# Reshaping an antibody interface against a RelE/StbE toxin

Target, a bacterial type II toxin-antitoxin mRNA interferase toxin of the RelE/StbE family: MEIVKTKSFVKDYRKLPDEIKRRTVKALRLFAENPHHPSLHTKKTKGEVLEGYGNVFEGRITRDYRFLFLVRRDTCFLLRCDKHDVFFK

Starting antibody Fv: VH: EVQLQQSGPELVKPGASVKISCKASGYTFTNYDMNWVKQSHGKSLEWIGDIFPLFNYISYNQKFKARATLTVDKSSSTAYMELRSLTSEDSAVYYCVKEEYLFFNQYYFAVWGTGTTVTVSS VL: DIVMTQSPASLAVSLGQRATISCRASKSLYYYGKNQLHWYQQKPGQPPKLLIYLASNLESGVPVRFSGSGSGTDFTLNIHPVEEEDVATYYCQHESSKTVTFGSGTKLEIK

Here is the predicted structure of the unmutated complex.
């Protein structure tokens, strides 16, 4: 599996608290090994959570933090990472 | 409902070029690969290439790479396939095909366009 | 490159009987726990239509008399019972991030 970090993802990541940055790295390592890992709770998002993006998925970093990604064949594009409530209010 | 409406039939001379359009509706155009497939004599199917509009990623079957050009117009949700230096062997039906993604490693050709017949007359 | 060998090239089956179509790949199509092989039906004058995806999953709206099986290099499409509306050409197809390959097709007729 190939993982591609978008500029928007990198910008979001740099704003995260240091503890959440560490949890994000851990979550992404699990994701690279097995995107179906139970602790990630990966699923397709409902509706258009990001304007102009249809096929968006989410994964869990912590109880309160998520990462969003697109799937294209064997590649995952990391789009955003932030608090759950930023994406799903 | 996903729909792929292709441009009408083309009658062209050898050595010319053709540009076929595929108008997409019913889904977020930028987030799915658009594939192009050639069908010769109503039988054999050949993949020409694909384009992922969101990041403008384009892949070609090596057989077609020198003569084919895939483009998109995001504002109109339209994909284009141009084929240059036509010969009689290029007479075929050409399809656009929307990829579907259920999740990682689960993808397939879900929706086929209406088809565009290209006839290269001698 | 992956070579897809589809057999038979044509098949005549009586109404109500079983049609069996084979697709063999030169390399395993098993990838990350899934078989990247799909089956399409094409009636004259129409685009291909998806029947089976990832070897055995039935596409929405496709009758249950169609079934797919197999893994790795050997795959089968079964139609049972065969009905008049099943007269068509059937294609297997493999795709990956690098290549897309189709079988040569199997024409099904009612005898």

Heavy and light chain residues carry the prefixes H: and L:, and unprefixed residues belong to the target. Numbering is sequential along each chain.

The site spanned a loop around Y53, a charged stretch of R72, R73 and D74, and a largely hydrophobic patch including P35, F57 and F69. All structures, and all gains or losses in binding, were computed rather than measured. Each mutant was compared with the template, the best design up to that point.

## Phenylalanines of CDR-H2 and CDR-H3

With H:F55→V/H:F104→Q, the complex was predicted to be far less stable. H:F55 had rested on T6 and F77, and H:F104 on M1, P35 and D74. The mutant could not be placed reliably on the target. Shrinking one side chain and making the other polar probably removed too much hydrophobic contact, though their shares could not be separated here.

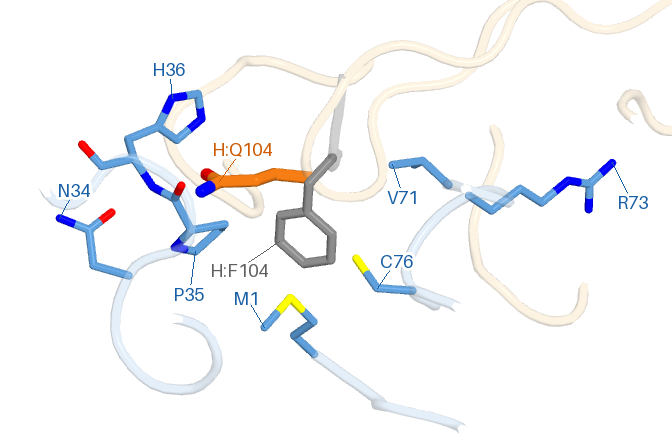
H:F104→Q, laid onto the earlier design's pose near P35, H36 and V71, with the old side chain gray, the new one orange and target residues blue. The close-ups each come from a single predicted structure, whose polar contacts are dashed; the text goes by what most predictions agree on, which may be fewer bonds.

## CDR-H1 and its neighbors

Following H:N31→G/H:I58→K, the target was predicted to be bound better than by the template. H:N31 had leaned on Y53 and L70, whereas the glycine hydrogen-bonded to R72 through its backbone. The pose shifted: H:T28 moved from G54 to G52, H:T30 bonded to the G52 backbone, and H:D50 lost its salt bridge to R72. Removing a side chain may have let the loops fit more closely. H:58 made no lasting target contact before or after. Both mutations were carried forward.

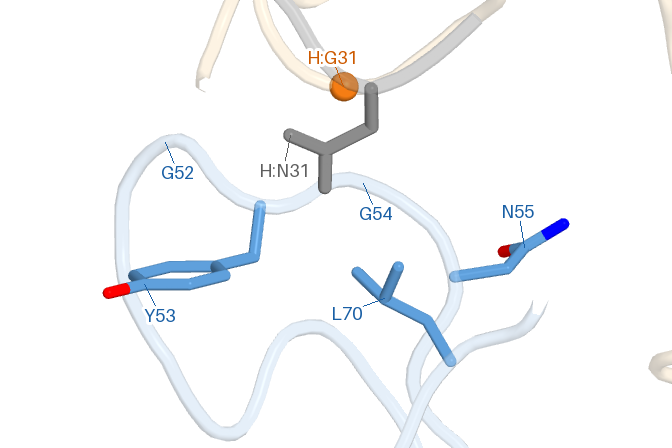
H:N31→G beside target G52, Y53, G54 and L70.

The modelled interface after H:Y32→M/H:N35→Y was far less stable. H:Y32 had lain against G54 and H:N35 had hydrogen-bonded to R73, but no dependable pose emerged for the mutant. Methionine lacks a flat face to lay on glycine, and tyrosine may have crowded R73. Either could have been responsible.

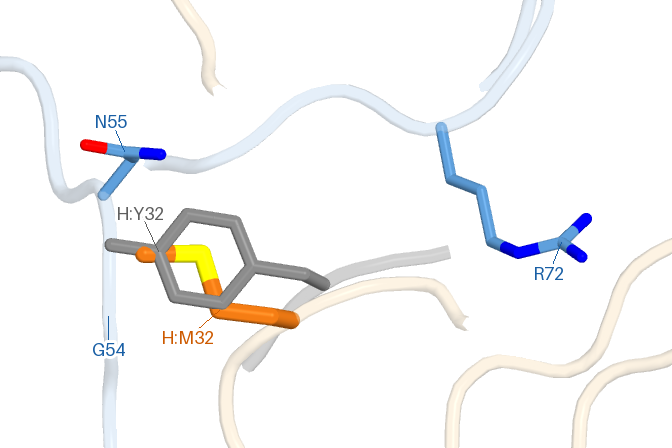
H:Y32→M with target G54, N55 and R72.

Predicted affinity following H:T28→S/H:Y32→L turned out much lower. Local contacts did not explain this: serine stayed against G52 and added a hydrogen bond to its backbone, and leucine still met G54. Farther away, some contacts formed, but H:N105 lost its bond to H36, and L:E95 and L:S96 lost theirs to R73. The binder may have seated less well overall.

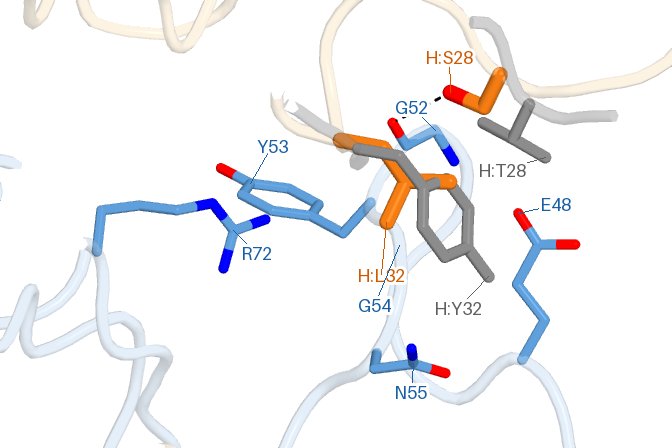
H:T28→S/H:Y32→L near target G52, Y53 and G54.

Once the binder acquired H:N35→F/H:Y57→W, the complex was expected to be less stable. Phenylalanine cannot reproduce the asparagine's hydrogen bond, and it only grazed R73. Tryptophan kept the tyrosine's packing with R72 and F77 and bonded to R72 through its backbone, but lost T75, including a hydrogen bond. H:F55 also left F77. The added bulk apparently did not repay these losses.

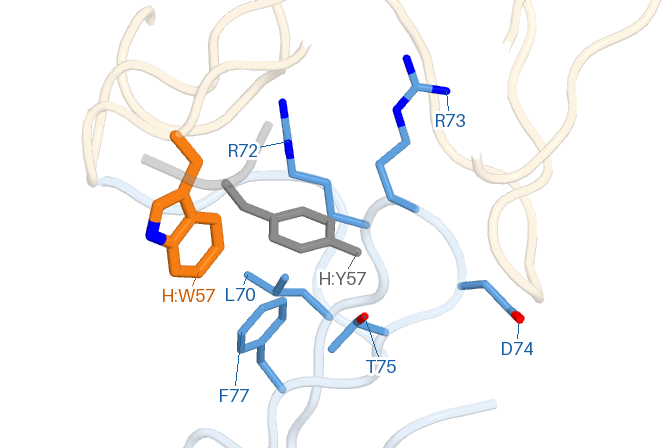
H:Y57→W with target R72, T75 and F77.

## Aromatic contacts around F57 and R72

After H:F104→Q alone, the target was predicted to be bound far worse than by the template. In this template, the ring sat among P35, H36, F57, F69 and V71. With glutamine, no credible pose was found, probably because a polar amide suits this oily patch poorly. This mutation might therefore have been enough to account for the first mutant's result.

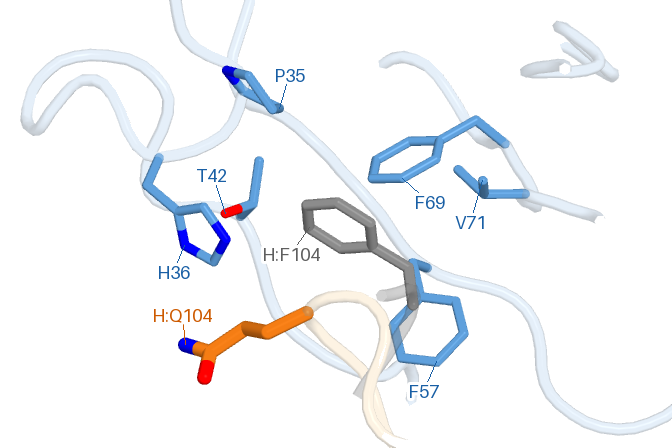
H:F104→Q, laid onto the earlier design's pose among P35, H36, F57, F69 and V71.

The interface after H:Y57→E was computed to be much less stable, and the binder's placement became uncertain. Tyrosine had covered R72, T75 and F77 while hydrogen-bonding to T75. A negative charge near arginine can look attractive, but glutamate offers little surface to F77 and might be repelled by D74. Together with the tryptophan mutant, this suggested a preference for tyrosine's combination of ring and hydroxyl.

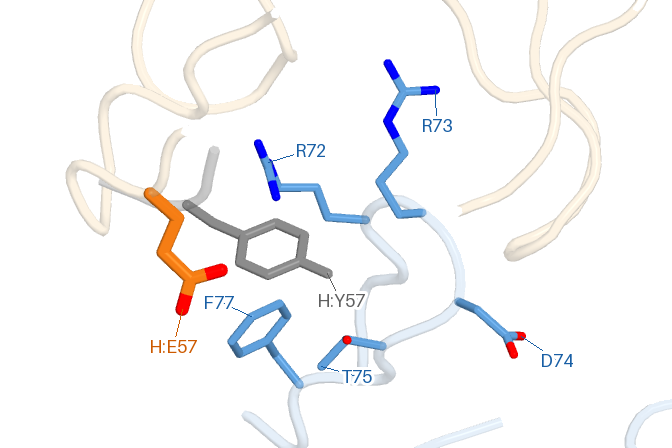
H:Y57→E near target R72, D74, T75 and F77.

Modelled affinity following H:F52→I turned out far lower. Phenylalanine had packed against L70 and R72. Isoleucine kept R72 but exchanged L70 for F77, and H:Y57 came away from R72. Hydrophobicity alone seemed insufficient, perhaps because a short, branched side chain cannot span the same surface as a flat ring.

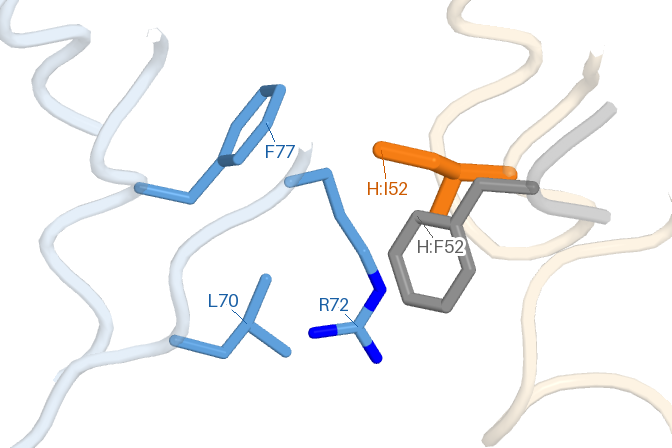
H:F52→I with target L70, R72 and F77.

With H:F52→Y, the complex was predicted to be more stable. The ring retained L70 and R72, and the added hydroxyl hydrogen-bonded to the Y53 backbone. H:G31 also gained a backbone bond with G52, and H:F55 reached Y53. The benefit likely came from adding a polar contact without giving up packing. This mutant became the template.

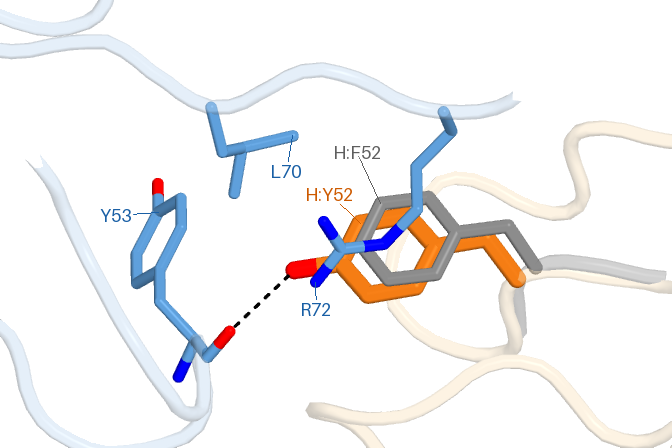
H:F52→Y with target Y53, L70 and R72.

## The target's G52 loop and R73

Following H:G31→N, the target was expected to be bound far worse than by the template. The restored asparagine touched Y53, G54 and L70 and bonded to the G54 backbone, but the glycine's backbone bonds with G52 and R72 disappeared. The pose shifted, and H:T28 and H:T30 let go of G52. A side chain here seemed to obstruct the close fit between loops, which suggested that glycine had driven the earlier gain with H:N31→G/H:I58→K.

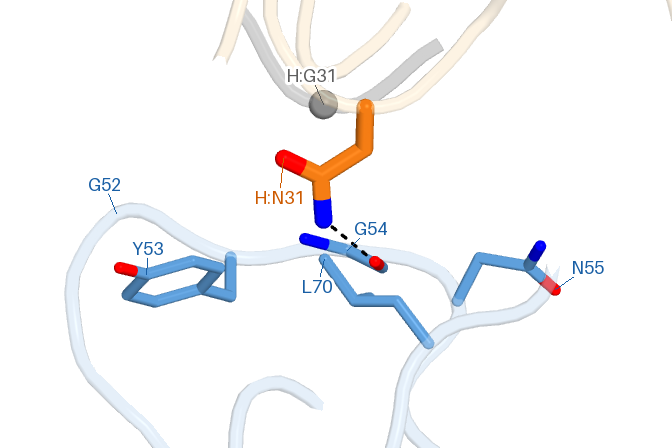
H:G31→N beside target G52, Y53, G54 and L70.

The modelled interface after L:S97→T was less stable. Threonine still lay against R73 and D74, but the backbone hydrogen bond with D74 was gone. R73 also lost its packing with H:D50 and its salt bridge with H:E99. The extra methyl group may have disturbed the arginine's seat between the two chains.

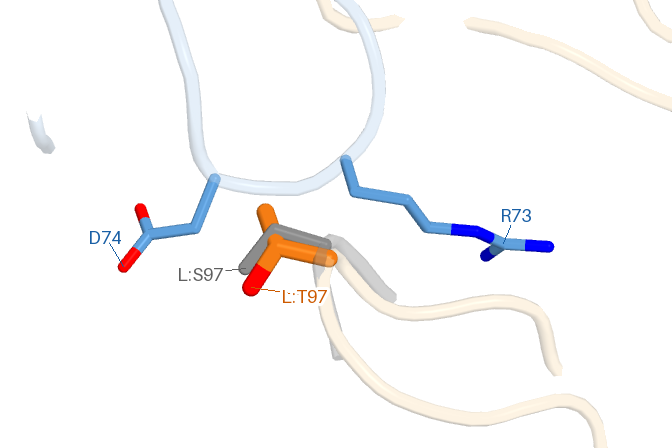
L:S97→T with target R73 and D74.

Predicted affinity following H:D50→P/H:L54→Y turned out higher. Proline still packed against R73 but could not form the aspartate's salt bridge, and H:D33 switched its own bridge from R72 to R73, perhaps compensating. Tyrosine extended the leucine's contact with Y53 to G52, and H:F55 regained T6. L:S97 lost its backbone bond with D74, so that bond was apparently dispensable. Neither mutation was tested alone, and both entered the template.

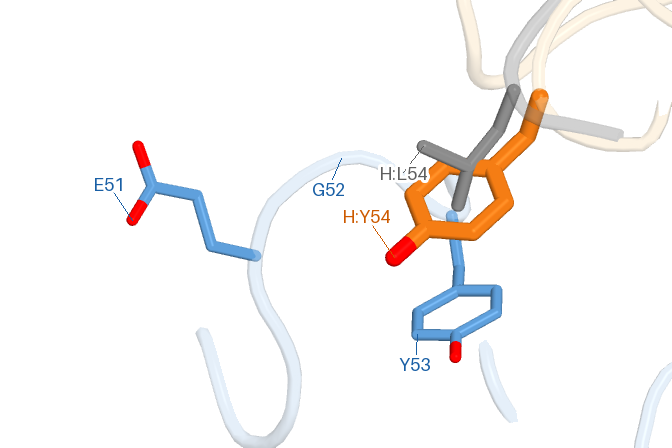
H:L54→Y beside target E51, G52 and Y53.

## CDR-H2 with CDR-L3 and CDR-H3

When the binder acquired H:Y52→N, the complex was predicted to be far less stable. Asparagine lost L70 and the bond to the Y53 backbone, and scarcely reached R72. H:G31 and H:Y54 also lost contacts with G52, despite some new contacts elsewhere. Across the four residues seen at H:52, the ring appeared essential and the hydroxyl a useful addition.

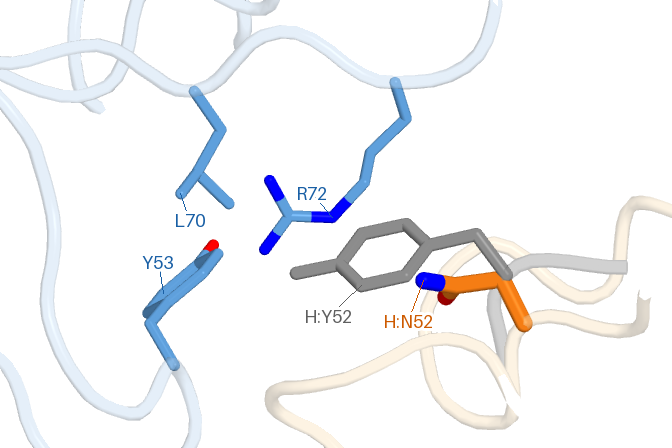
H:Y52→N with target Y53, L70 and R72.

After H:Y54→G/L:E95→A, computed binding was much weaker than the template's. Glycine gave up the packing with G52 and Y53, and alanine gave up both packing and a salt bridge with R73. Although H:Y107 picked up R73, H:W47 and L:S96 lost it. With two separate areas stripped at once, the cost could not be assigned to either mutation.

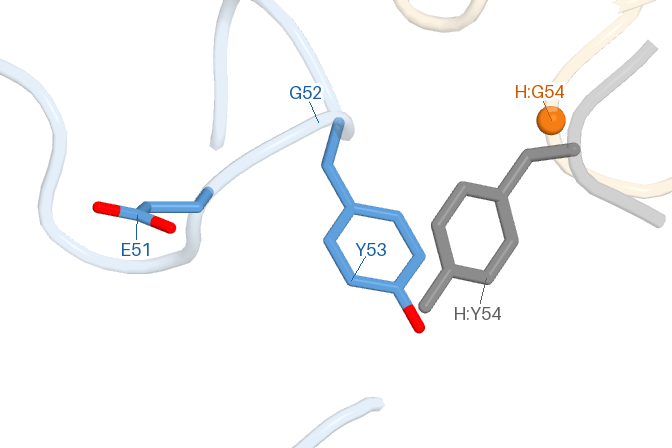
H:Y54→G beside target E51, G52 and Y53.

The modelled interface after H:Y54→L/H:F104→P was far less stable. Leucine kept Y53 but lost G52. Proline kept F57 and F69 but no longer reached P35, H36, T42 or V71, and neighboring H:F103 came off K43 and F57. Given the glutamine result, the missing ring at H:104 was a likely cause, although the leucine may have contributed.

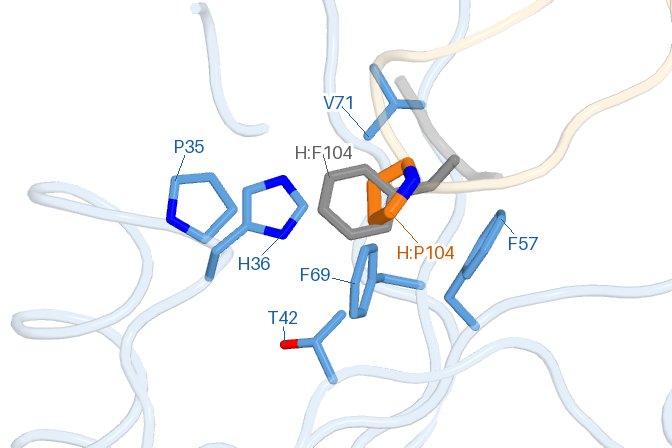
H:F104→P among target P35, H36, T42, F57, F69 and V71.

## What the target favors

The best design carried H:N31→G/H:D50→P/H:F52→Y/H:L54→Y/H:I58→K. It was predicted to bind far better than the starting antibody, with a confidently modelled interface.

Its sequence: VH: EVQLQQSGPELVKPGASVKISCKASGYTFTGYDMNWVKQSHGKSLEWIGPIYPYFNYKSYNQKFKARATLTVDKSSSTAYMELRSLTSEDSAVYYCVKEEYLFFNQYYFAVWGTGTTVTVSS VL: DIVMTQSPASLAVSLGQRATISCRASKSLYYYGKNQLHWYQQKPGQPPKLLIYLASNLESGVPVRFSGSGSGTDFTLNIHPVEEEDVATYYCQHESSKTVTFGSGTKLEIK

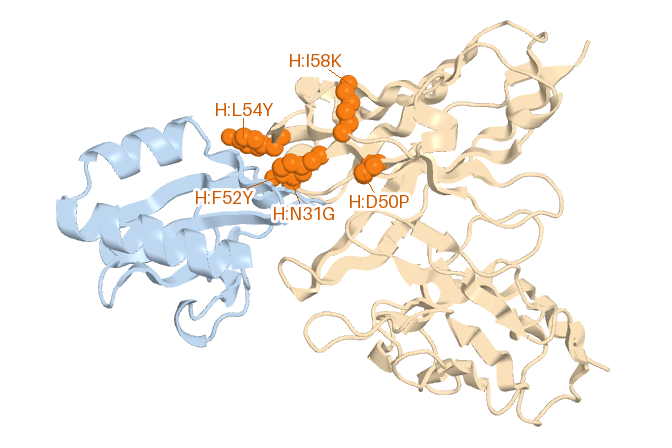
The whole final complex, with the target pale blue, the binder pale orange and side chains that differ from the start as orange spheres.

The predictions favored aromatic rings on the target's nonpolar surfaces. H:F104 filled the patch around P35, F57, F69 and V71, with H:F103 beside it. H:Y52 and H:Y57 both packed against R72, each adding a hydrogen bond, to the Y53 backbone and T75 respectively. Keeping H:F55 against F77 also looked advisable, though it was never changed alone.

At the G52 loop, they favored glycine at H:31, leaving room for backbone hydrogen bonds. Tyrosines at H:32 and H:54 were supported only by paired mutations.

Around R73, the preferred design offered salt bridges from H:D33, H:E99 and L:E95, a hydrogen bond from H:N35, and a small serine at L:97. The acid at H:50 was replaceable, at least alongside H:Y54.

The changes to avoid, by these predictions, were replacing the central rings with smaller or nonaromatic side chains, restoring a side chain at H:31, and adding bulk around R73.